The target is a Rieske 2Fe-2S domain-containing protein from a Deltaproteobacteria bacterium.

Target sequence: MRKKSPQQRVKSEDIPEGGMTTTKAGTREILLARVDGKIYAIDNACGHSGYPLHKGTLDGYVVTCGWHDARFDVRSGAVLSPGRDLKPIKRFRVVDADDGTIKIGEEK

Starting nanobody, numbered sequentially along the chain: QVQLVESGGGLVQAGGSLRLACIASGRNTDFDAMAWFRQAPGKEREFVAAILLDLDITYYGESVKGRFTISRDNAKNTVYLQMNRLKPEDTAVYFCAAVDILSGSVLEAKYYDFWGQGTQVTVSS

Structure prediction before any mutation:
């Protein structure tokens, strides 16, 4: 008997423009952000510290980590902060389900 | 083994436009990112624009945002920089850069492994 990967399902309508929330897929916490109408998904852990990114701020596509002010592009996981030894954050596919919730697809 | 060759530089009056091209050739041109940097005499190299080639996501330095556009061809081995509304402050040598696997900030020159020789852009007042 195959068990589906557990994911906390989040309604797309519950994420306003410029808003952030999180969901869990298995043991992984994932940041969800809406930018220009589209929802993006990246790992919620900031760089070396693992600080939860959703506790920071989102301005356009740029999430700023509350711990060390590191900046990332939520669309790609790209690092936008010069002078820091940070790696790009894993991004995930976002799939709208028939019931209005969000599924998290394959990571990149 | 990888070569980046810039073209399209030259002399232009303030308010004018130029289009730079950077052609990548060699064994492996499957890059995560390509970028433009510039350097004026006596100044540090400055980030201008970058593109993540798989995602077509672009980034711009604050001084060029809204005036410059980075783009690429379908083969992802050529990038362009369309420079509009040029100012004398845009005068610099423009360098194309690329990296196989981006391991740090897209905005920082040290994370780009391949560099062209540069092309001069001069904007007269």
């Amino acid at each position: 008997m195959r068990k589906k990967s557990p994911q906390q399902r989040v309604k797309s309508e519950d994420i306003p423009e410029g808003g952030m929330t999180t969901t869990k897929a298995g043991t992984r916490e994932i940041l969800l952000a809406r930018v220009d109408g589209k929802i993006y998904a990246i790992d919620n852990a900031c760089g070396h510290s693992g600080y939860p990114l959703h506790k920071g701020t989102l301005d356009g596509y740029v999430v700023t980590c509350g711990w060390h002010d590191a900046r990332f592009d939520v669309r790609s996981g790209a690092v936008l902060s010069p002078g820091r030894d940070l790696k790009p954050i894993k991004r995930f596919r976002v799939v709208d389900a028939d019931d209005g919730t969000i599924k998290i697809g394959e990571e990149k | 083994q990888v070569q980046l060759v810039e073209s399209g530089g030259g002399l232009v009056q303030a308010g004018g436009s130029l289009r730079l091209a950077c052609i990548a050739s060699g064994r492996n041109t499957d890059f995560d990112a390509m970028a433009w940097f510039r350097q004026a005499p006596g100044k540090e190299r400055e980030f201008v624009a970058a593109i993540l080639l798989d995602l077509d996501i672009t980034y711009y330095g604050e001084s060029v945002k809204g005036r410059f556009t980075i783009s690429r061809d379908n083969a992802k081995n050529t990038v362009y920089l369309q420079m509009n509304r040029l100012k004398p402050e845009d005068t610099a040598v423009y360098f194309c850069a690329a990296v196989d696997i981006l391991s740090g900030s897209v905005l920082e020159a040290k994370y780009y492994d391949f560099w062209g020789q540069g092309t001069q852009v001069t904007v007269s007042s």

All structures and effects on binding described here come from computation, not experiment.

## Candidate 1: V106Y and E108V

With V106Y and E108V, the nanobody is predicted to bind far less tightly than the baseline, which is the starting design. Both changes fall in CDR3, where Val106 makes a backbone-to-backbone hydrogen bond with the target's Val79, and Glu108 rests on target Pro82 while hydrogen bonding to the Gly83 backbone. The variant has no reliable modelled placement. Valine cannot replace glutamate's side-chain hydrogen bonding, and tyrosine may crowd the backbone pairing, but either change could be responsible.

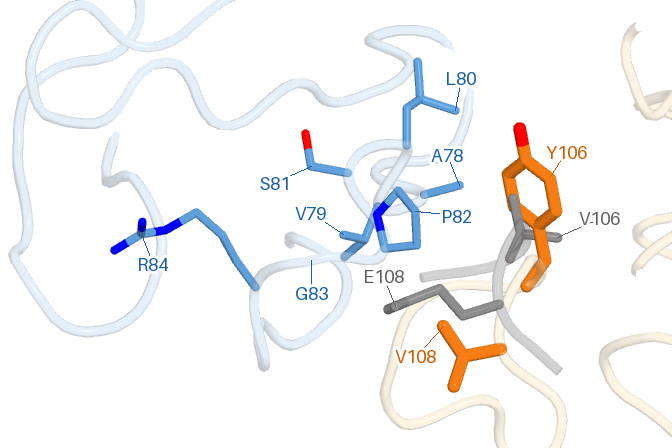
V106Y and E108V, with old side chains in gray, new ones in orange and target residues Ala78 to Arg84 in blue. Dashes in these pictures mark polar contacts in a single prediction; the text follows the consensus of the predictions, so the two can differ.

## Candidate 2: Y59L and Y111Q

Modelling Y59L with Y111Q suggests that the pair hurts binding badly. Tyr59, in CDR2, hydrogen bonds to the target's Asp73 and Ser76 and lies against Asp73 and Leu80. Tyr111, in CDR3, only grazes target Arg84 and Asp85. The variant's position is uncertain, but the likelier cause is Leu59, which keeps some greasy bulk and gives up the hydrogen-bonding hydroxyl.

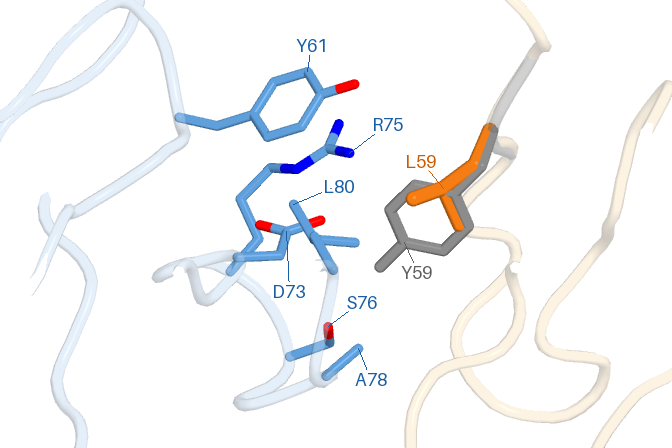
Y59L, with the variant laid onto the earlier design's pose, near target Asp73, Ser76 and Leu80.

## Candidate 3: S105L

S105L versus the baseline is a large predicted win for the baseline. Ser105, in CDR3, nestles against the target's Val79 and hydrogen bonds to its backbone. With leucine there, the model finds no convincing way to dock the nanobody. A hydrophobic residue might seem a natural neighbor for valine, but the small polar side chain apparently matters more.

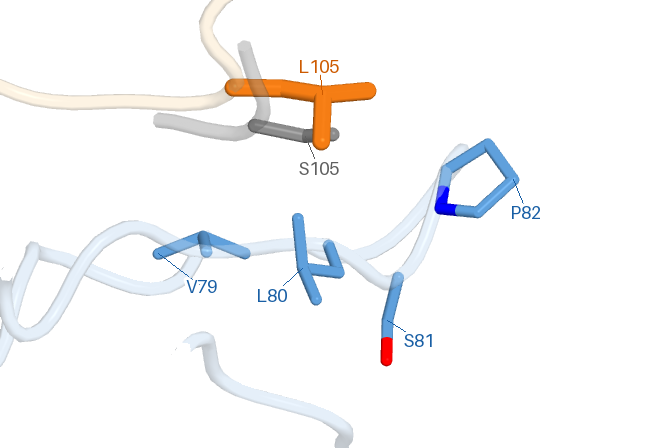
S105L beside target Val79, Leu80, Ser81 and Pro82.

## Candidate 4: Y59N and S103D

Predicted binding after Y59N and S103D is about the same, so neither is kept. Asn59 preserves the hydrogen bond to target Asp73 but loses tyrosine's bond to Ser76 and its packing. In CDR3, Ser103 only skims target Leu86, Lys87 and Pro88, whereas Asp103 forms a salt bridge with Lys87. The backbone of the nanobody's Thr58 also gains a hydrogen bond to target Arg75. These gains may offset the missing ring.

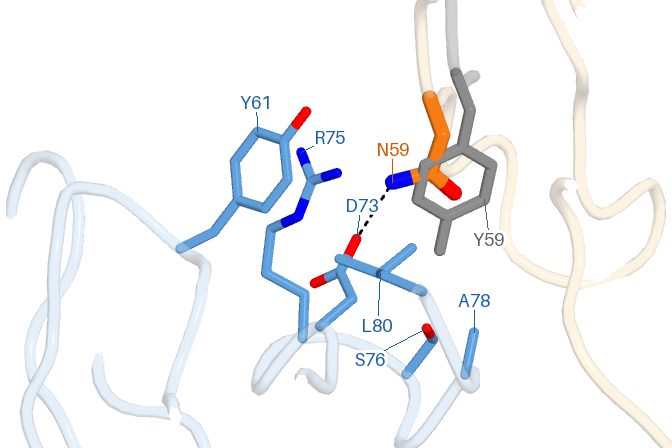
Y59N among target residues including Asp73, Arg75, Ser76 and Leu80.

## Candidate 5: L55R and L107F

The variant carrying L55R and L107F is expected to bind about as tightly as the baseline, which stays in place. In CDR2, Leu55 sits against target Ser76 and Arg91. Arg55 instead hydrogen bonds to the target's Arg75 backbone and forms a salt bridge with its Glu107, but brings positive charge close to Arg91.

In CDR3, Phe107 touches target Leu80 just as leucine does. The nanobody's Asp54 gains a salt bridge to Arg91, while its Ser105 loses the bond to Val79. Gains and losses seem to cancel.

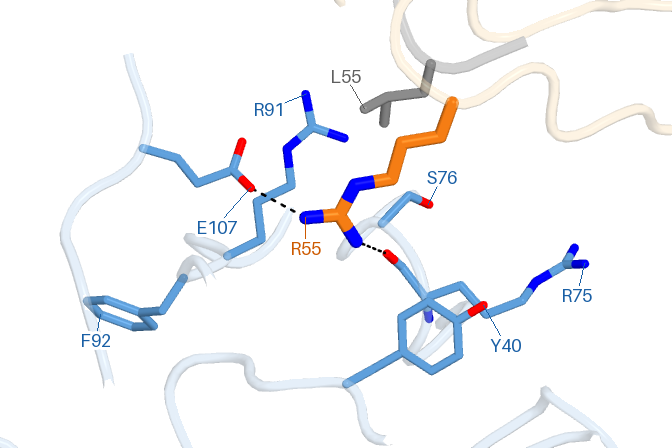
L55R with target residues including Arg75, Ser76, Arg91 and Glu107.

## Candidate 6: Y59V

Tested alone, Y59V is predicted to hurt binding severely, and no trustworthy complex emerges. Valine lacks both tyrosine's reach toward target Leu80 and its hydrogen bonds to Asp73 and Ser76. Since the leucine variant also fares badly and the asparagine variant holds level, a polar group that can reach Asp73 looks important.

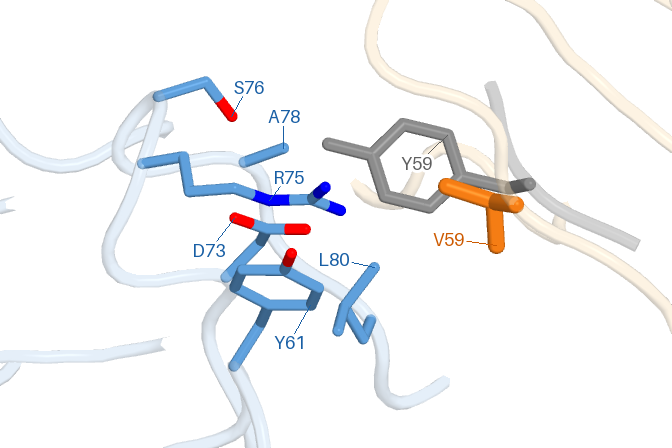
Y59V near target Asp73, Ser76, Ala78 and Leu80.

## Candidate 7: S105W

Between S105W and the baseline, the predicted advantage goes to the baseline. Trp105 spreads across the target from Val79 to Pro82 and hydrogen bonds to the Leu80 backbone, replacing serine's bond to Val79. The nanobody's Asp54 also pairs with target Arg91.

However, the nanobody's Leu107 loses target Leu80, and its Glu108 loses both Pro82 and Gly83. The large ring seems to win its contacts by displacing the rest of CDR3.

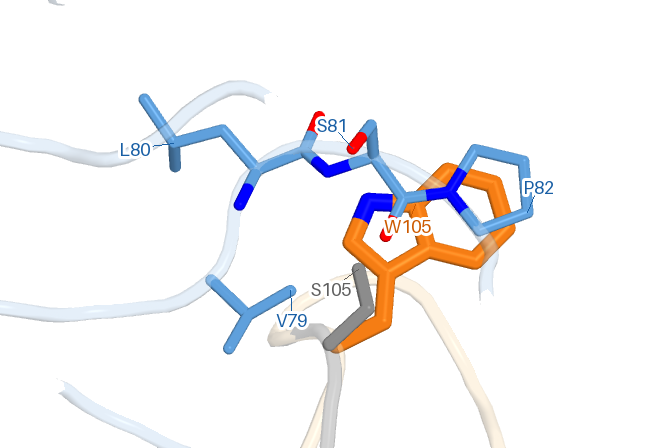
S105W alongside target Val79 to Pro82.

## Candidate 8: L55E and A109E

After L55E and A109E, computed binding is weaker. Leu55 lies against target Ser76 and Arg91, while Ala109 in CDR3 has no lasting contact. A glutamate near Arg91 looks attractive on paper, but the variant cannot be placed reliably enough to show a salt bridge. Lost nonpolar contact or extra negative charge beside the nanobody's Asp54 could be the cost, as could the change at 109.

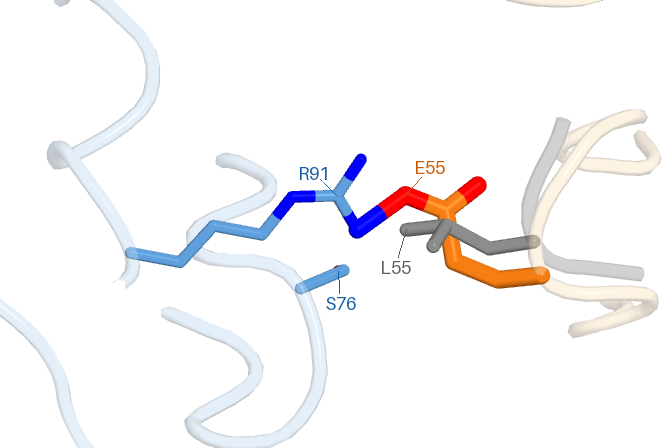
L55E next to target Ser76 and Arg91.

## Candidate 9: L55M and Y111F

The L55M and Y111F variant is predicted to bind more tightly, and it becomes the baseline. Met55 keeps leucine's contacts with target Ser76 and Arg91 and also reaches Arg75, while the nanobody's Asp54 gains a salt bridge to Arg91. Phe111 gives up tyrosine's faint touch on target Arg84 and Asp85.

Flexible, uncharged methionine plausibly suits the hydrocarbon stems of the arginines, although this pair does not show which change earns the gain.

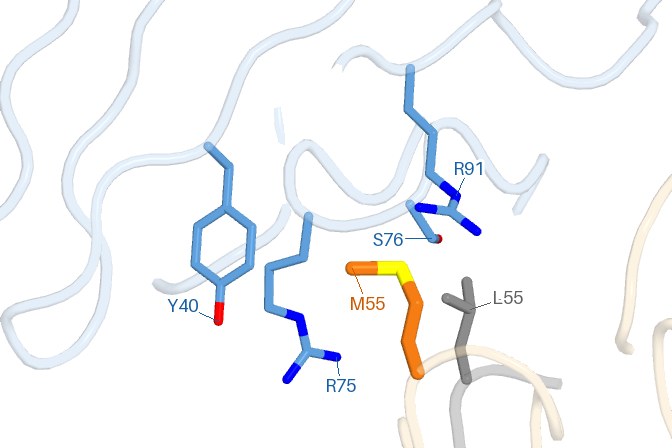
L55M with target Tyr40, Arg75, Ser76 and Arg91.

## Candidate 10: A109P

In the model, A109P neither helps nor hurts binding appreciably, and it is not carried forward. Neither alanine nor proline makes steady contact with the target. This part of CDR3 appears to tolerate proline's more rigid backbone without profiting from it.

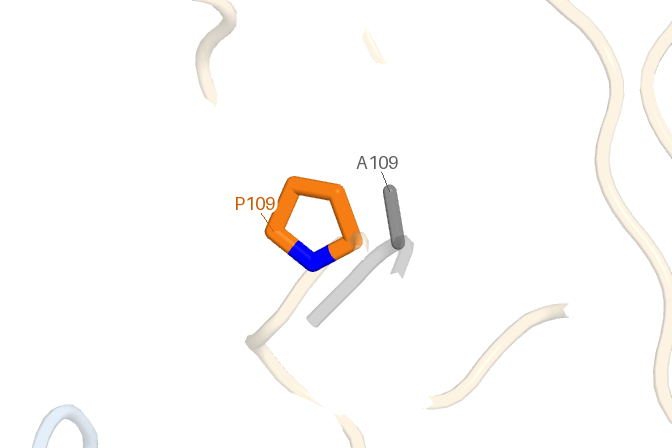
A109P, with no target residue close enough to be drawn.

## Candidate 11: S105F and L107R

Set against the baseline, S105F with L107R is at a large predicted disadvantage. Phenylalanine removes the hydroxyl that Ser105 offers to the target's Val79 backbone, and arginine puts a charge where Leu107 meets the nonpolar target Leu80. No dependable arrangement is found. Earlier results at 105 suggest that phenylalanine could be enough to explain this, so arginine's effect remains unclear.

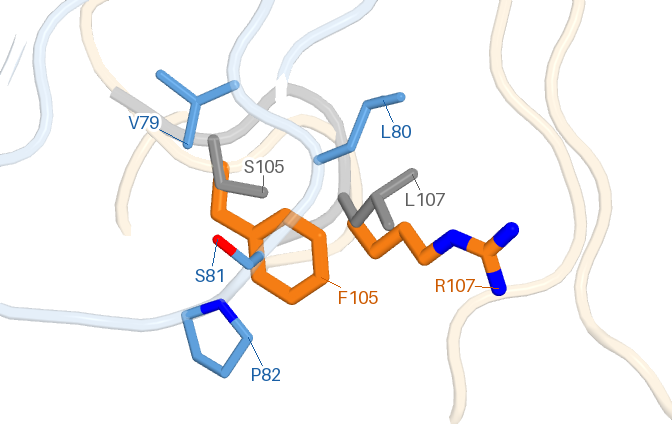
S105F and L107R beside target Val79 to Pro82.

## Candidate 12: M55L and S105I

Binding after M55L and S105I is expected to be much weaker, and the model cannot settle on a complex. Position 55 returns to leucine, which already fits against target Ser76 and Arg91 in the starting design. Suspicion therefore falls on Ile105, which is branched and cannot supply serine's hydrogen bond to target Val79.

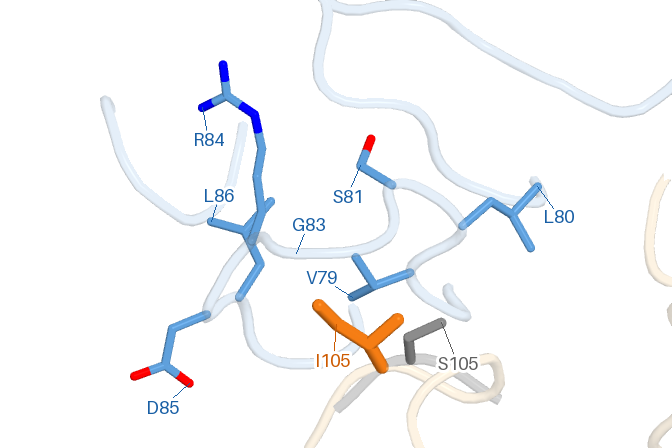
S105I with target residues including Val79, Leu80, Ser81 and Gly83.

## Candidate 13: L107V

The modelled complex with L107V is tighter than the baseline, so the change is kept. Where Leu107 leans on target Leu80, Val107 meets Pro82, and the nanobody's Ser105 gains a hydrogen bond to the target's Ser81 backbone. As the only change, valine gets the credit. Its shorter side chain may let CDR3 settle more snugly along this target loop.

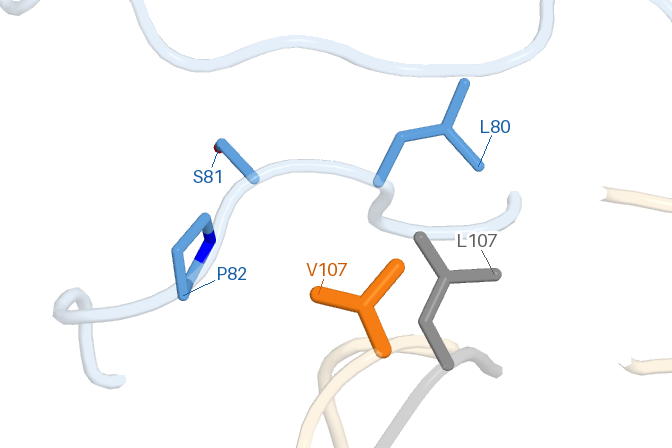
L107V near target Leu80, Ser81 and Pro82.

## Candidate 14: M55L and I101G

Together, M55L and I101G make little difference to predicted binding, and the baseline stands. Leu55 touches target Ser76 and Arg91, as Met55 does in the current baseline. Position 101, in CDR3, has no steady contact as either isoleucine or glycine. The nanobody's Asp54 loses its salt bridge to Arg91 and its Tyr59 loses a contact with target Tyr61, which suggests that neither interaction is essential.

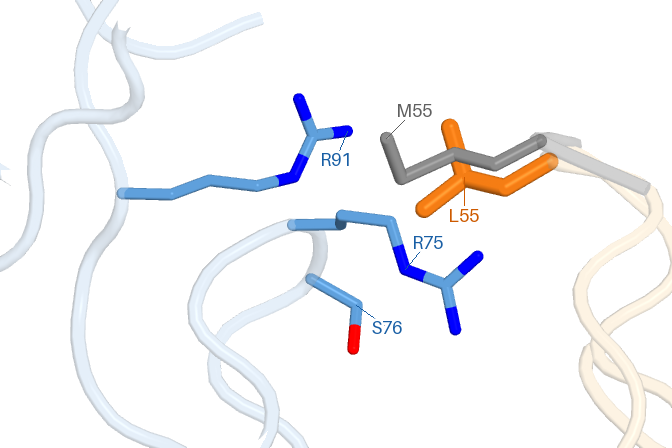
M55L beside target Arg75, Ser76 and Arg91.

## Candidate 15: L52K and S103R

For L52K and S103R versus the baseline, the prediction strongly favors the baseline. Leu52, in CDR2, lightly brushes target Ser76 and Ala78, and Ser103 is similarly marginal near target Leu86, Lys87 and Pro88. Both changes add long, positive side chains facing a site already rich in arginine and lysine. Repulsion or crowding is possible, but with the docking unresolved, the contacts cannot assign blame.

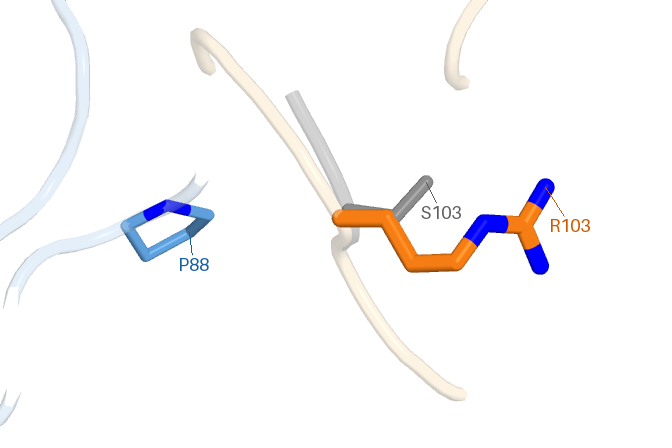
S103R near target Pro88, with the variant laid onto the earlier design's pose.

## Candidate 16: V107F and E108W

With V107F and E108W, computed binding is far weaker. Phe107 moves from target Pro82 to Leu80. Trp108 lies against target Gly83 and Arg84, giving up glutamate's Pro82 contact and its hydrogen bond to Gly83. The nanobody's Met55 picks up target Tyr40, but its Ser105 loses the bonds to Val79 and Ser81.

The Val79 bond also disappears in the earlier Phe107 variant, so a ring here may pry the loop away. That variant holds level overall, however, which hints that Trp108 adds to the damage.

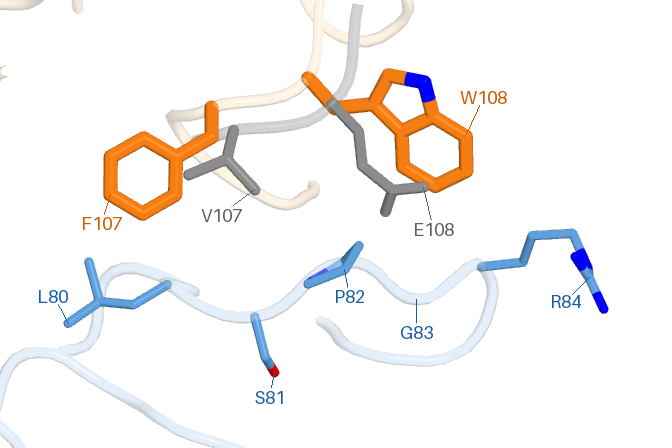
V107F and E108W along target Leu80 to Arg84.

## Candidate 17: S105V and V106I

The variant with S105V and V106I is predicted to bind much less tightly, and its placement is unreliable. Valine is only a little larger than serine, but its side chain cannot hydrogen bond to the backbone of target Val79 or Ser81. Isoleucine could in principle keep Val106's backbone pairing with Val79. The missing hydroxyl is the likelier problem, though the changes are not tested separately.

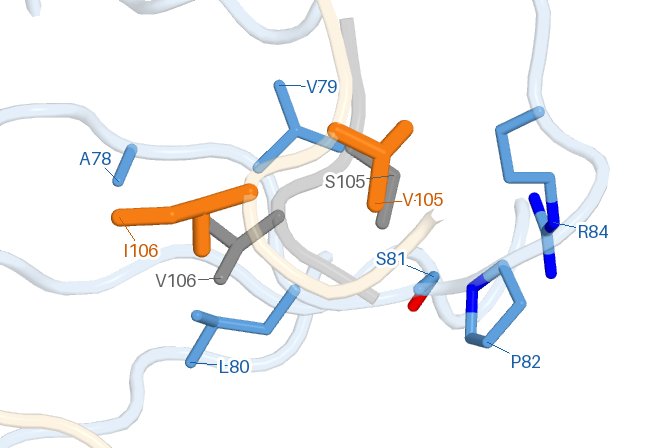
S105V and V106I with target residues including Ala78, Val79, Leu80 and Ser81.

## Candidate 18: I101G and S103R

Modelling indicates that I101G with S103R helps binding, and both are kept. Gly101 has no steady target contact, and Arg103 only skims target Leu86, Lys87 and Pro88, as serine does. The nanobody again loses its Asp54 salt bridge to target Arg91 and its Tyr59 contact with target Tyr61.

The contacts do not explain the gain, which might come from a shift in CDR3's shape or flexibility. Arg103 is evidently tolerated here, making Lys52 the stronger suspect in candidate 15.

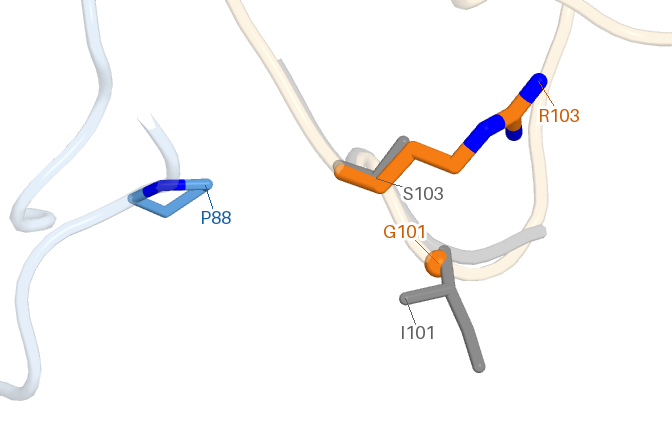
I101G and S103R, with target Pro88 drawn.

## What the predictions favor

The best design is candidate 18, which carries L55M, I101G, S103R, L107V and Y111F. It is predicted to bind far better than the starting nanobody, with a confidently modelled interface.

Final sequence: QVQLVESGGGLVQAGGSLRLACIASGRNTDFDAMAWFRQAPGKEREFVAAILLDMDITYYGESVKGRFTISRDNAKNTVYLQMNRLKPEDTAVYFCAAVDGLRGSVVEAKFYDFWGQGTQVTVSS

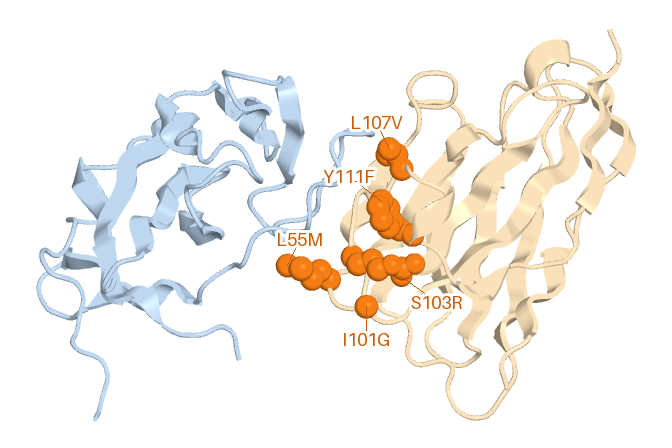
The whole final complex, with the target in pale blue, the nanobody in pale orange and side chains that differ from the start as orange spheres.

The predictions favor a CDR3 that follows the target's backbone from Val79 to Gly83. That means serine at 105 to hydrogen bond with Val79 and Ser81, Val106 pairing backbones with Val79, a compact valine at 107 against Pro82, and Glu108 reaching Gly83. In the final model, the nanobody's Lys110 adds a salt bridge to target Asp85.

In CDR2, they favor a hydrogen-bonding side chain at 59 for target Asp73, with tyrosine also engaging Ser76 and Leu80. Ile57 rests on target Arg75, and methionine or leucine at 55 fits against Ser76 and Arg91.

The clearest things to avoid are hydrophobic replacements for Ser105 and aliphatic ones for Tyr59. Replacing Glu108 or putting lysine at 52 also looks risky, though that evidence comes from paired changes. On this target, extra bulk appears to be a poor trade whenever it costs the hydrogen bonds that hold CDR3 in place.